# Substitutions in a minibinder against excinuclease ABC subunit B

The target is excinuclease ABC subunit B from Paracoccaceae.

Target sequence: MTHPLSRLVLTLPLLLIACGTPQERCIGTATRDLRTLNGLIEESQANLARGFAYEEYTVTRSRWVRCQSAPVRDSKGNLKSGGSYMCLDDYTDTVRRPVSIDLAAERRKLDGMLEKKRELNRVAAAQIEGCKAQFPE

Starting binder sequence: GAAEVSAALDILLRAFFRGDARRLERAVRRIERIRRRGGPRPYTRRWFKAALRIFLAFFAPKLSPSQRRRVERLIRELDADQ

Here is the predicted structure of the unmutated complex.
Amino acid sequence: MTHPLSRLVLTLPLLLIACGTPQERCIGTATRDLRTLNGLIEESQANLARGFAYEEYTVTRSRWVRCQSAPVRDSKGNLKSGGSYMCLDDYTDTVRRPVSIDLAAERRKLDGMLEKKRELNRVAAAQIEGCKAQFPE
Amino acid sequence: GAAEVSAALDILLRAFFRGDARRLERAVRRIERIRRRGGPRPYTRRWFKAALRIFLAFFAPKLSPSQRRRVERLIRELDADQ
Repeated sequence: MTHPLSRLVLTLPLLLIACGTPQERCIGTATRDLRTLNGLIEESQANLARGFAYEEYTVTRSRWVRCQSAPVRDSKGNLKSGGSYMCLDDYTDTVRRPVSIDLAAERRKLDGMLEKKRELNRVAAAQIEGCKAQFPE
Repeated sequence: GAAEVSAALDILLRAFFRGDARRLERAVRRIERIRRRGGPRPYTRRWFKAALRIFLAFFAPKLSPSQRRRVERLIRELDADQ
């Protein structure tokens, strides 16, 4: 009493969702910029509450890691571990650091975005209705 | 500088608030200048890109074709700066 066959059925709906209907794509486009504005509002609110912002940058870092030597054969022909050695591994890391910002300018940016958001909500609502009319279903 | 970035931000916010193509063009020129001087920092760059994209999405009819192309070019340049 196993159920391995039921997993095939679950994967088909996920593939269909990834494509999206024409209406869903139209609505997604109409709301994309509003979602971006909301993210900027949240970021500015957090920056003002903290008193600073974050800046992301990439760095190349090095770390010593254990590397495995190739296996070796003993006198009886058995395959044995060749041991390990320390080697230098370079990798790219993303780091956030606090940065100072002009808090008065950040307040003005936030206030302007909040005011514009109300207008853009009405515009997006109209665009969504247009999407439904152009691509019914 | 910080003062130059703040001035560009103020003009862009006024253009954004009013849907004003002339103010947008002034903001674009200042952002282009800041960019040529090696700025702005990544936080500010992301904000400028988002604001310009939103302006295009909602106010494109207020732009001449040349103004629209200039804004689109600036967005592409800011994307490439990463």

Every structure and every effect on binding described here is computed rather than measured.

## Step 1: I54Y

According to the model, I54Y likely diminishes binding. Ile54, in the binder's third helix, rests against target Asp33 and Leu37. The variant cannot be placed reliably, so its contacts are unknown, but tyrosine may be too bulky for this spot. The starting design remains the parent sequence.

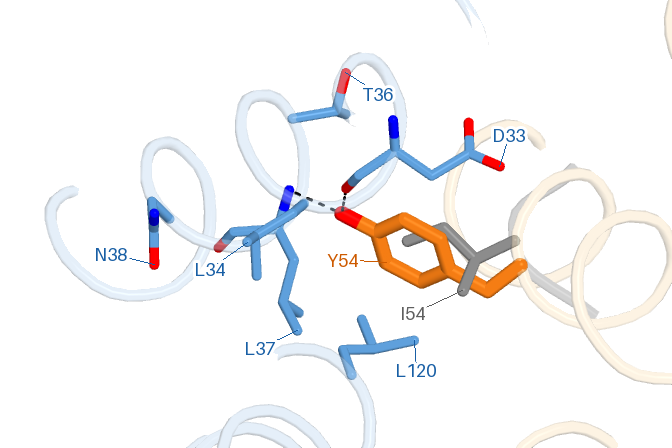
I54Y beside target Asp33 and Leu37, with the old side chain gray, the new one orange and target residues blue. Dashes in these pictures mark polar contacts in a single prediction; the description keeps to bonds found in a majority of the models.

## Step 2: F16S

F16S is evaluated for its effect on binding, and the prediction is unfavorable. Phe16, in the binder's first helix, lies against target Lys116 and hydrogen-bonds to it through the backbone. No dependable structure emerges for the variant. Serine has the same backbone, so the likelier loss is the ring's contact with the lysine's hydrocarbon stem.

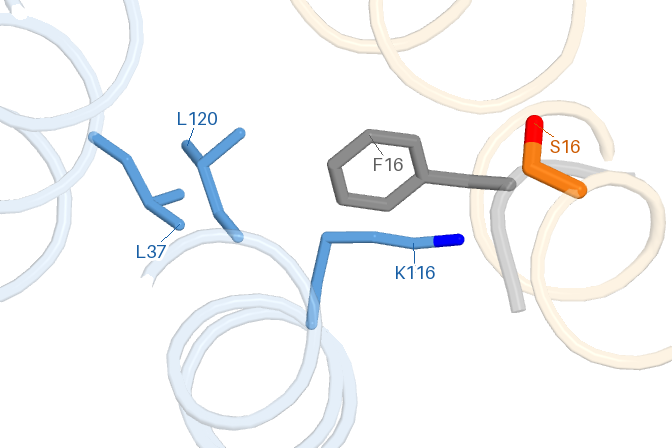
F16S with target Leu37, Lys116 and Leu120.

## Step 3: W47Y

Within the binder, W47Y decreases predicted affinity. Trp47 extends from the third helix to meet target Lys109 and Met113. Where tyrosine would sit is uncertain, but its single ring probably covers these long side chains less well than the broad indole does.

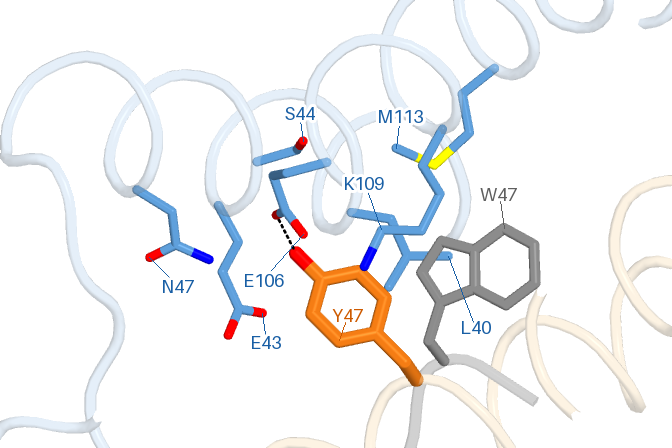
W47Y with target Leu40, Glu43, Lys109 and Met113.

## Step 4: F16Q

With F16Q, affinity is expected to decrease. Glutamine is longer than serine, yet it too leaves the binder without a well-defined placement. Length alone apparently cannot replace the flat, nonpolar surface that Phe16 presents to target Lys116.

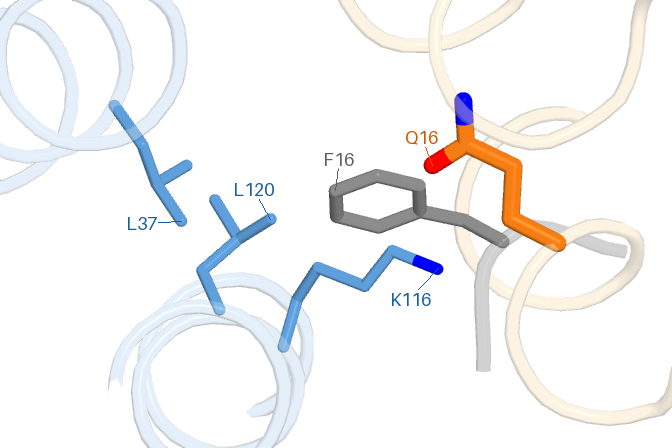
F16Q near target Leu37, Lys116 and Leu120.

## Step 5: Y43V

The model indicates that Y43V likely weakens binding. Tyr43, in the binder's third helix, contacts target Glu43 and Glu106 and forms hydrogen bonds with Asn47 and Glu106. The variant's arrangement is unresolved, but a short side chain with no hydroxyl presumably gives up both the reach and the polar bonds.

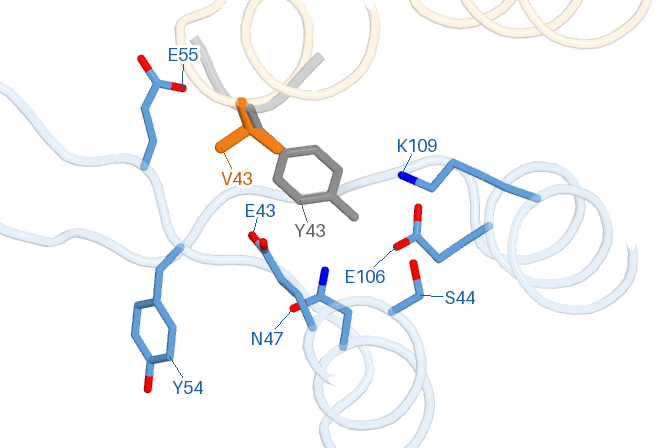
Y43V laid onto the earlier design's pose, near target Glu43, Asn47 and Glu106.

## Step 6: R41F

When R41F is assessed for binding, the computed verdict is unfavorable. Arg41, in a binder loop, hydrogen-bonds to the backbone of target Ser100. The variant gives no trustworthy complex, so the lost bond need not be the cause; a rigid, hydrophobic ring may simply suit this loop poorly. The parent sequence is still the starting design.

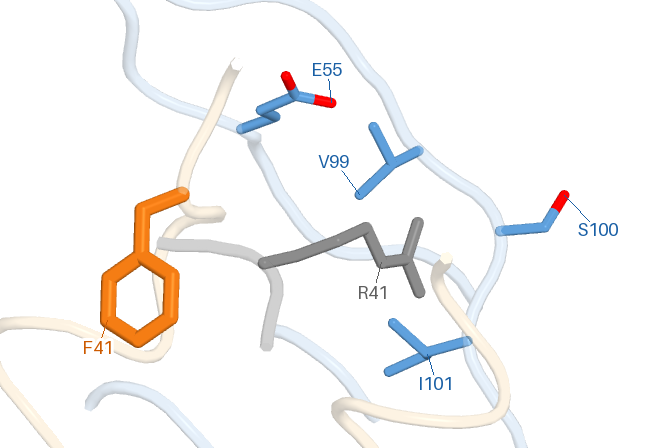
R41F with target Glu55, Val99, Ser100 and Ile101.

## Step 7: A51F

In the binder's third helix, A51F greatly increases predicted affinity. Ala51 makes no consistent contact with the target, whereas Phe51 reaches target Met113. Aromatic rings pair well with methionine's flexible, sulfur-containing side chain, and this one probably fills space that alanine leaves empty.

Nearby, binder Trp47 gains contact with target Glu43, while binder Tyr43 and Ile54 stop packing against target Glu106 and Asp33, respectively. The A51F variant becomes the parent sequence.

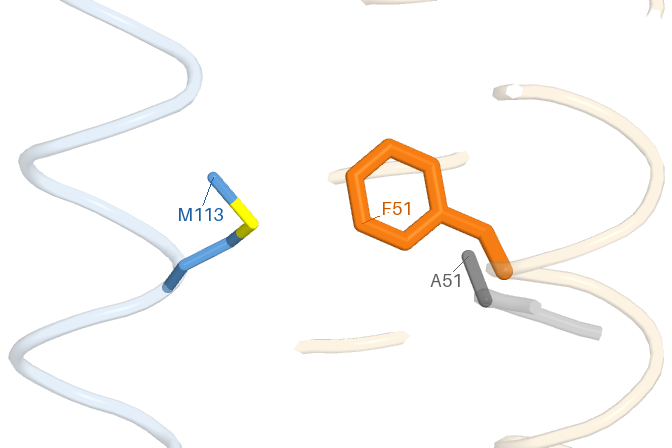
A51F beside target Met113.

## Step 8: F16D

With F16D, predicted affinity falls sharply. The binder loses the ring that lies against target Lys116, and no reliable complex is found. Although aspartate could in principle pair with lysine, a third unfavorable polar replacement suggests that this position needs nonpolar surface more than a complementary charge.

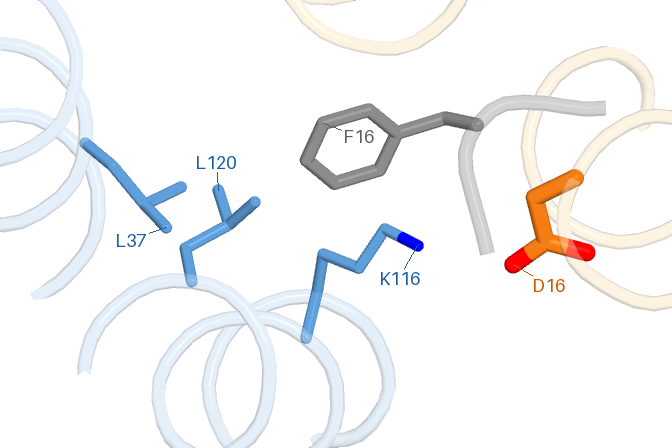
F16D laid onto the earlier design's pose, near target Leu37, Lys116 and Leu120.

## Step 9: Y43H

By the model's account, Y43H likely diminishes binding greatly. In the parent sequence, Tyr43 hydrogen-bonds to target Asn47, Glu106 and Lys109 and leans on Ala53 and Ile101. Histidine only grazes target Glu43, Ala53, Tyr54 and Glu55, and binder Leu9 loses contact with target Lys109. The smaller ring seems unable to span the polar and nonpolar partners that tyrosine serves at once.

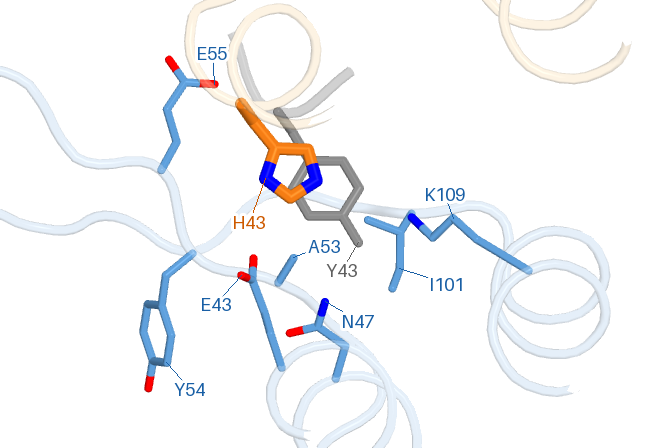
Y43H with target Asn47, Ala53, Ile101 and Lys109.

## Step 10: W47Y

W47Y is evaluated again, now alongside Phe51, and the prediction is strongly unfavorable. Binder Trp47 here touches target Leu40, Glu43, Lys109 and Met113, while the tyrosine variant has no settled placement. The added ring at binder position 51 evidently does not compensate for a smaller one at 47.

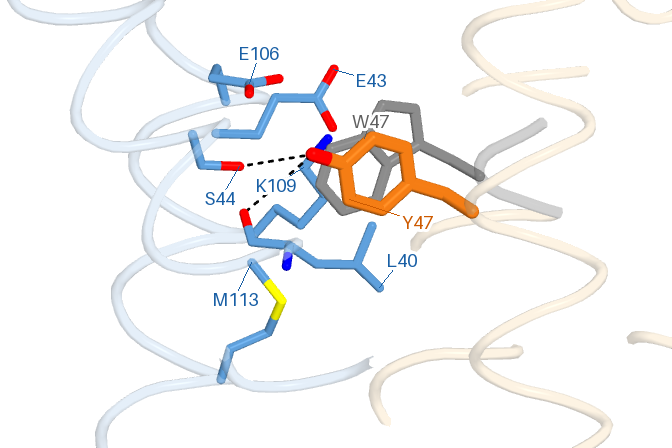
W47Y among target Leu40, Glu43, Lys109 and Met113.

## Step 11: W47A

Within the binder, W47A greatly decreases computed affinity. The variant cannot be positioned with confidence. A methyl group would presumably leave a gap where the indole bridges two target helices, one bearing Leu40 and Glu43, the other Lys109 and Met113.

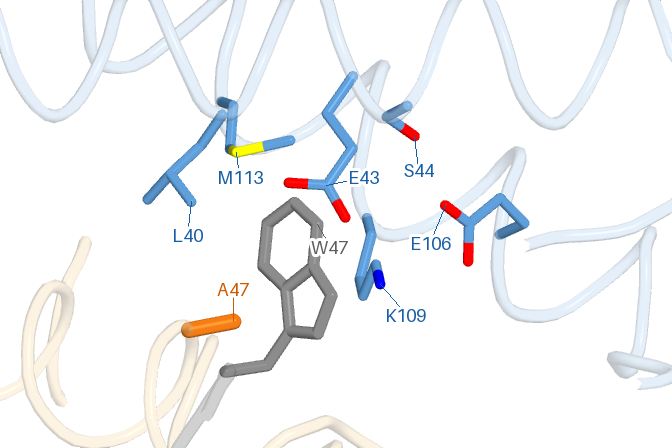
W47A laid onto the earlier design's pose, near target Leu40, Lys109 and Met113.

## Step 12: F51R

With F51R, affinity is expected to drop steeply. Arginine replaces the ring resting on target Met113, and its own contacts are undetermined. A positive charge is probably costly in this nonpolar spot, particularly with target Lys109 nearby. The parent sequence keeps Phe51.

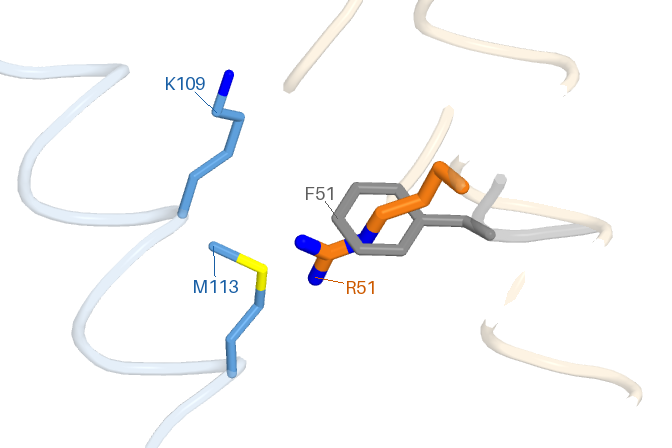
F51R laid onto the earlier design's pose, near target Lys109 and Met113.

## Step 13: R46S

The model suggests that R46S weakens binding severely. Arg46, in the binder's third helix, forms a salt bridge with target Glu43. No convincing complex emerges with serine, which is short and uncharged, so loss of the ion pair is a plausible cause.

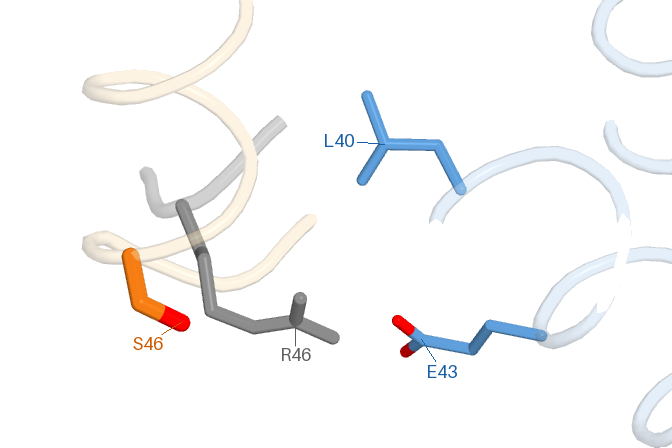
R46S laid onto the earlier design's pose, near target Leu40 and Glu43.

## Step 14: F17T

F17T is assessed for its effect on binding, and the prediction is favorable. Phe17, in the binder's first helix, lies against target Glu115. Thr17 instead settles on target Gly112 and keeps the backbone hydrogen bond to target Lys116, although binder Phe16 loses its own.

Glycine leaves the target helix's backbone exposed, and a small polar residue may fit there better than a large ring fits beside glutamate. The parent sequence becomes A51F+F17T.

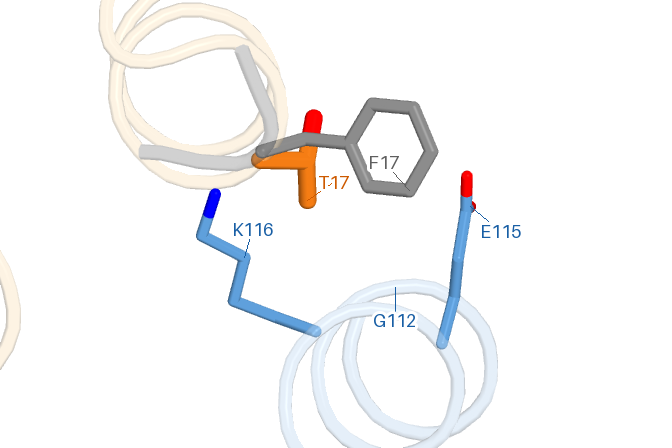
F17T with target Gly112, Glu115 and Lys116.

## Step 15: W47Y

In this new parent sequence, W47Y greatly decreases predicted affinity. This time the variant's contacts can be read. Tyr47 retains target Leu40, Lys109 and Met113 but loses Glu43, and binder Phe58 parts from target Asp33. So large a penalty, with most partners retained, suggests that the indole's full size and shape matter.

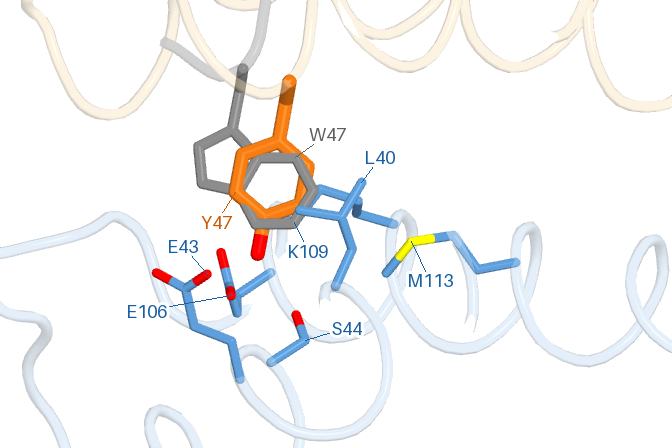
W47Y beside target Leu40, Glu43, Lys109 and Met113.

## Step 16: R46Y

With R46Y, a large fall in affinity is expected. Tyrosine cannot reproduce the salt bridge to target Glu43, and the variant's placement is uncertain. Since both a small and a large neutral residue fare badly, binder position 46 probably depends on positive charge.

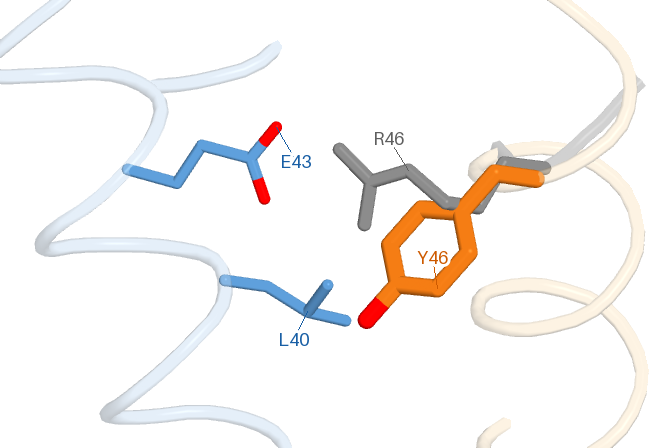
R46Y laid onto the earlier design's pose, near target Leu40 and Glu43.

## Step 17: L13S

According to the model, L13S likely enhances binding. Leu13, in the binder's first helix, presses against target Arg108 and Lys109, whereas serine only brushes Lys109. Binder Thr17 gains a hydrogen bond to the backbone of target Gly112, and the backbone of binder Tyr43 gains one to target Glu55. Meanwhile, Tyr43 loses its bond to target Asn47, and binder Ile54 leaves target Leu37.

Serine's own contacts do not explain the gain; removing bulk may let the binder settle differently. The parent sequence becomes A51F+F17T+L13S.

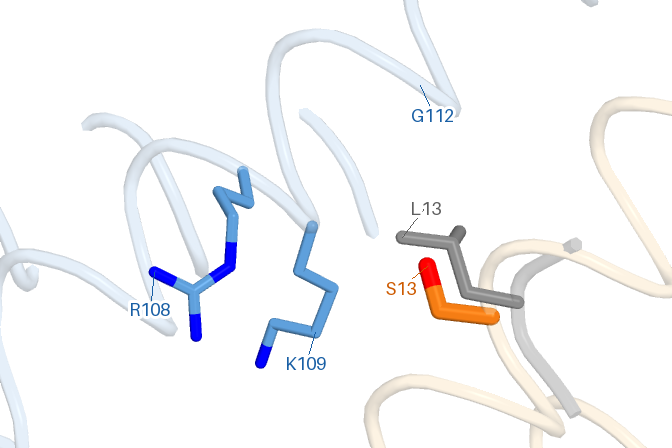
L13S with target Arg108, Lys109 and Gly112.

## Step 18: W47N

When W47N is evaluated for binding, the computed verdict is strongly unfavorable. The variant has no reliable structure with the target. A small polar amide is unlikely to cover target Leu40, Glu43, Lys109 and Met113 as tryptophan does, in keeping with the tyrosine and alanine results.

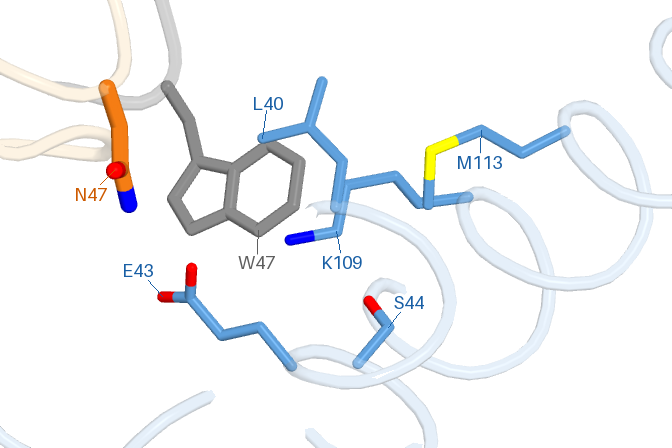
W47N laid onto the earlier design's pose, near target Leu40, Glu43, Lys109 and Met113.

## Step 19: R41S

Within the binder, R41S leaves predicted affinity about the same. Serine gives up the hydrogen bond to target Ser100 and makes no lasting contact, and binder Phe58 loses touch with target Leu34. The bond thus appears dispensable, and the R41F penalty more likely reflects phenylalanine itself, though the parent sequences differ. The substitution is not carried forward.

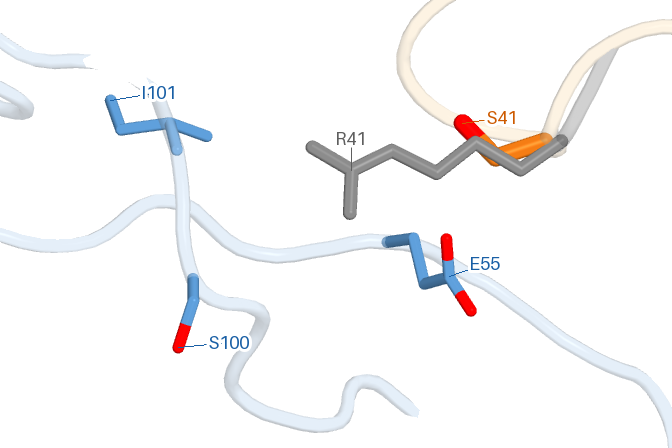
R41S with target Glu55, Ser100 and Ile101.

## What the target asks of a binder

The best design carries L13S+F17T+A51F. It is predicted to bind far better than the starting design, with a confidently modelled interface.

Final binder sequence: GAAEVSAALDILSRAFTRGDARRLERAVRRIERIRRRGGPRPYTRRWFKAFLRIFLAFFAPKLSPSQRRRVERLIRELDADQ

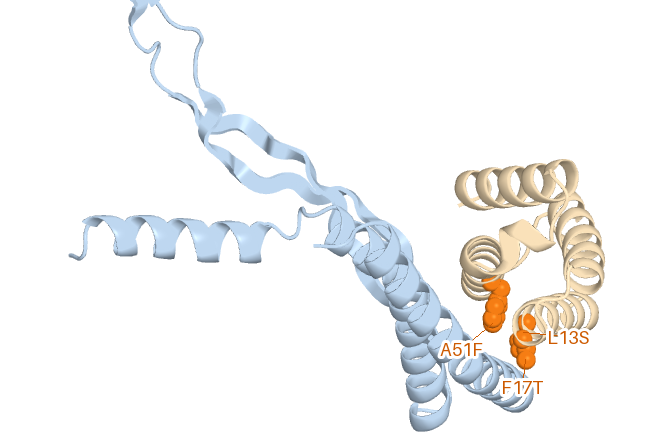
The whole final complex, with the target pale blue, the binder pale orange and the side chains of L13S+F17T+A51F as orange spheres.

The predictions favor an aromatic core on the binder's third helix, with Trp47 spanning target Leu40, Glu43, Lys109 and Met113, and Phe51 joining it on Lys109 and Met113. Beside this core, they favor Tyr43, which hydrogen-bonds to target Glu106 and Lys109 while resting on Ala53 and Ile101, and positively charged Arg46 opposite target Glu43.

On the first helix, they favor nonpolar Phe16 against target Leu37, Lys116 and Leu120, but small polar residues at positions 13 and 17, near target Lys109 and Gly112. Binder position 41 accepts arginine or serine.

The predictions disfavor smaller side chains at binder positions 43 and 47, polar ones at 16 and neutral ones at 46, along with arginine at 51, tyrosine at 54 and phenylalanine at 41.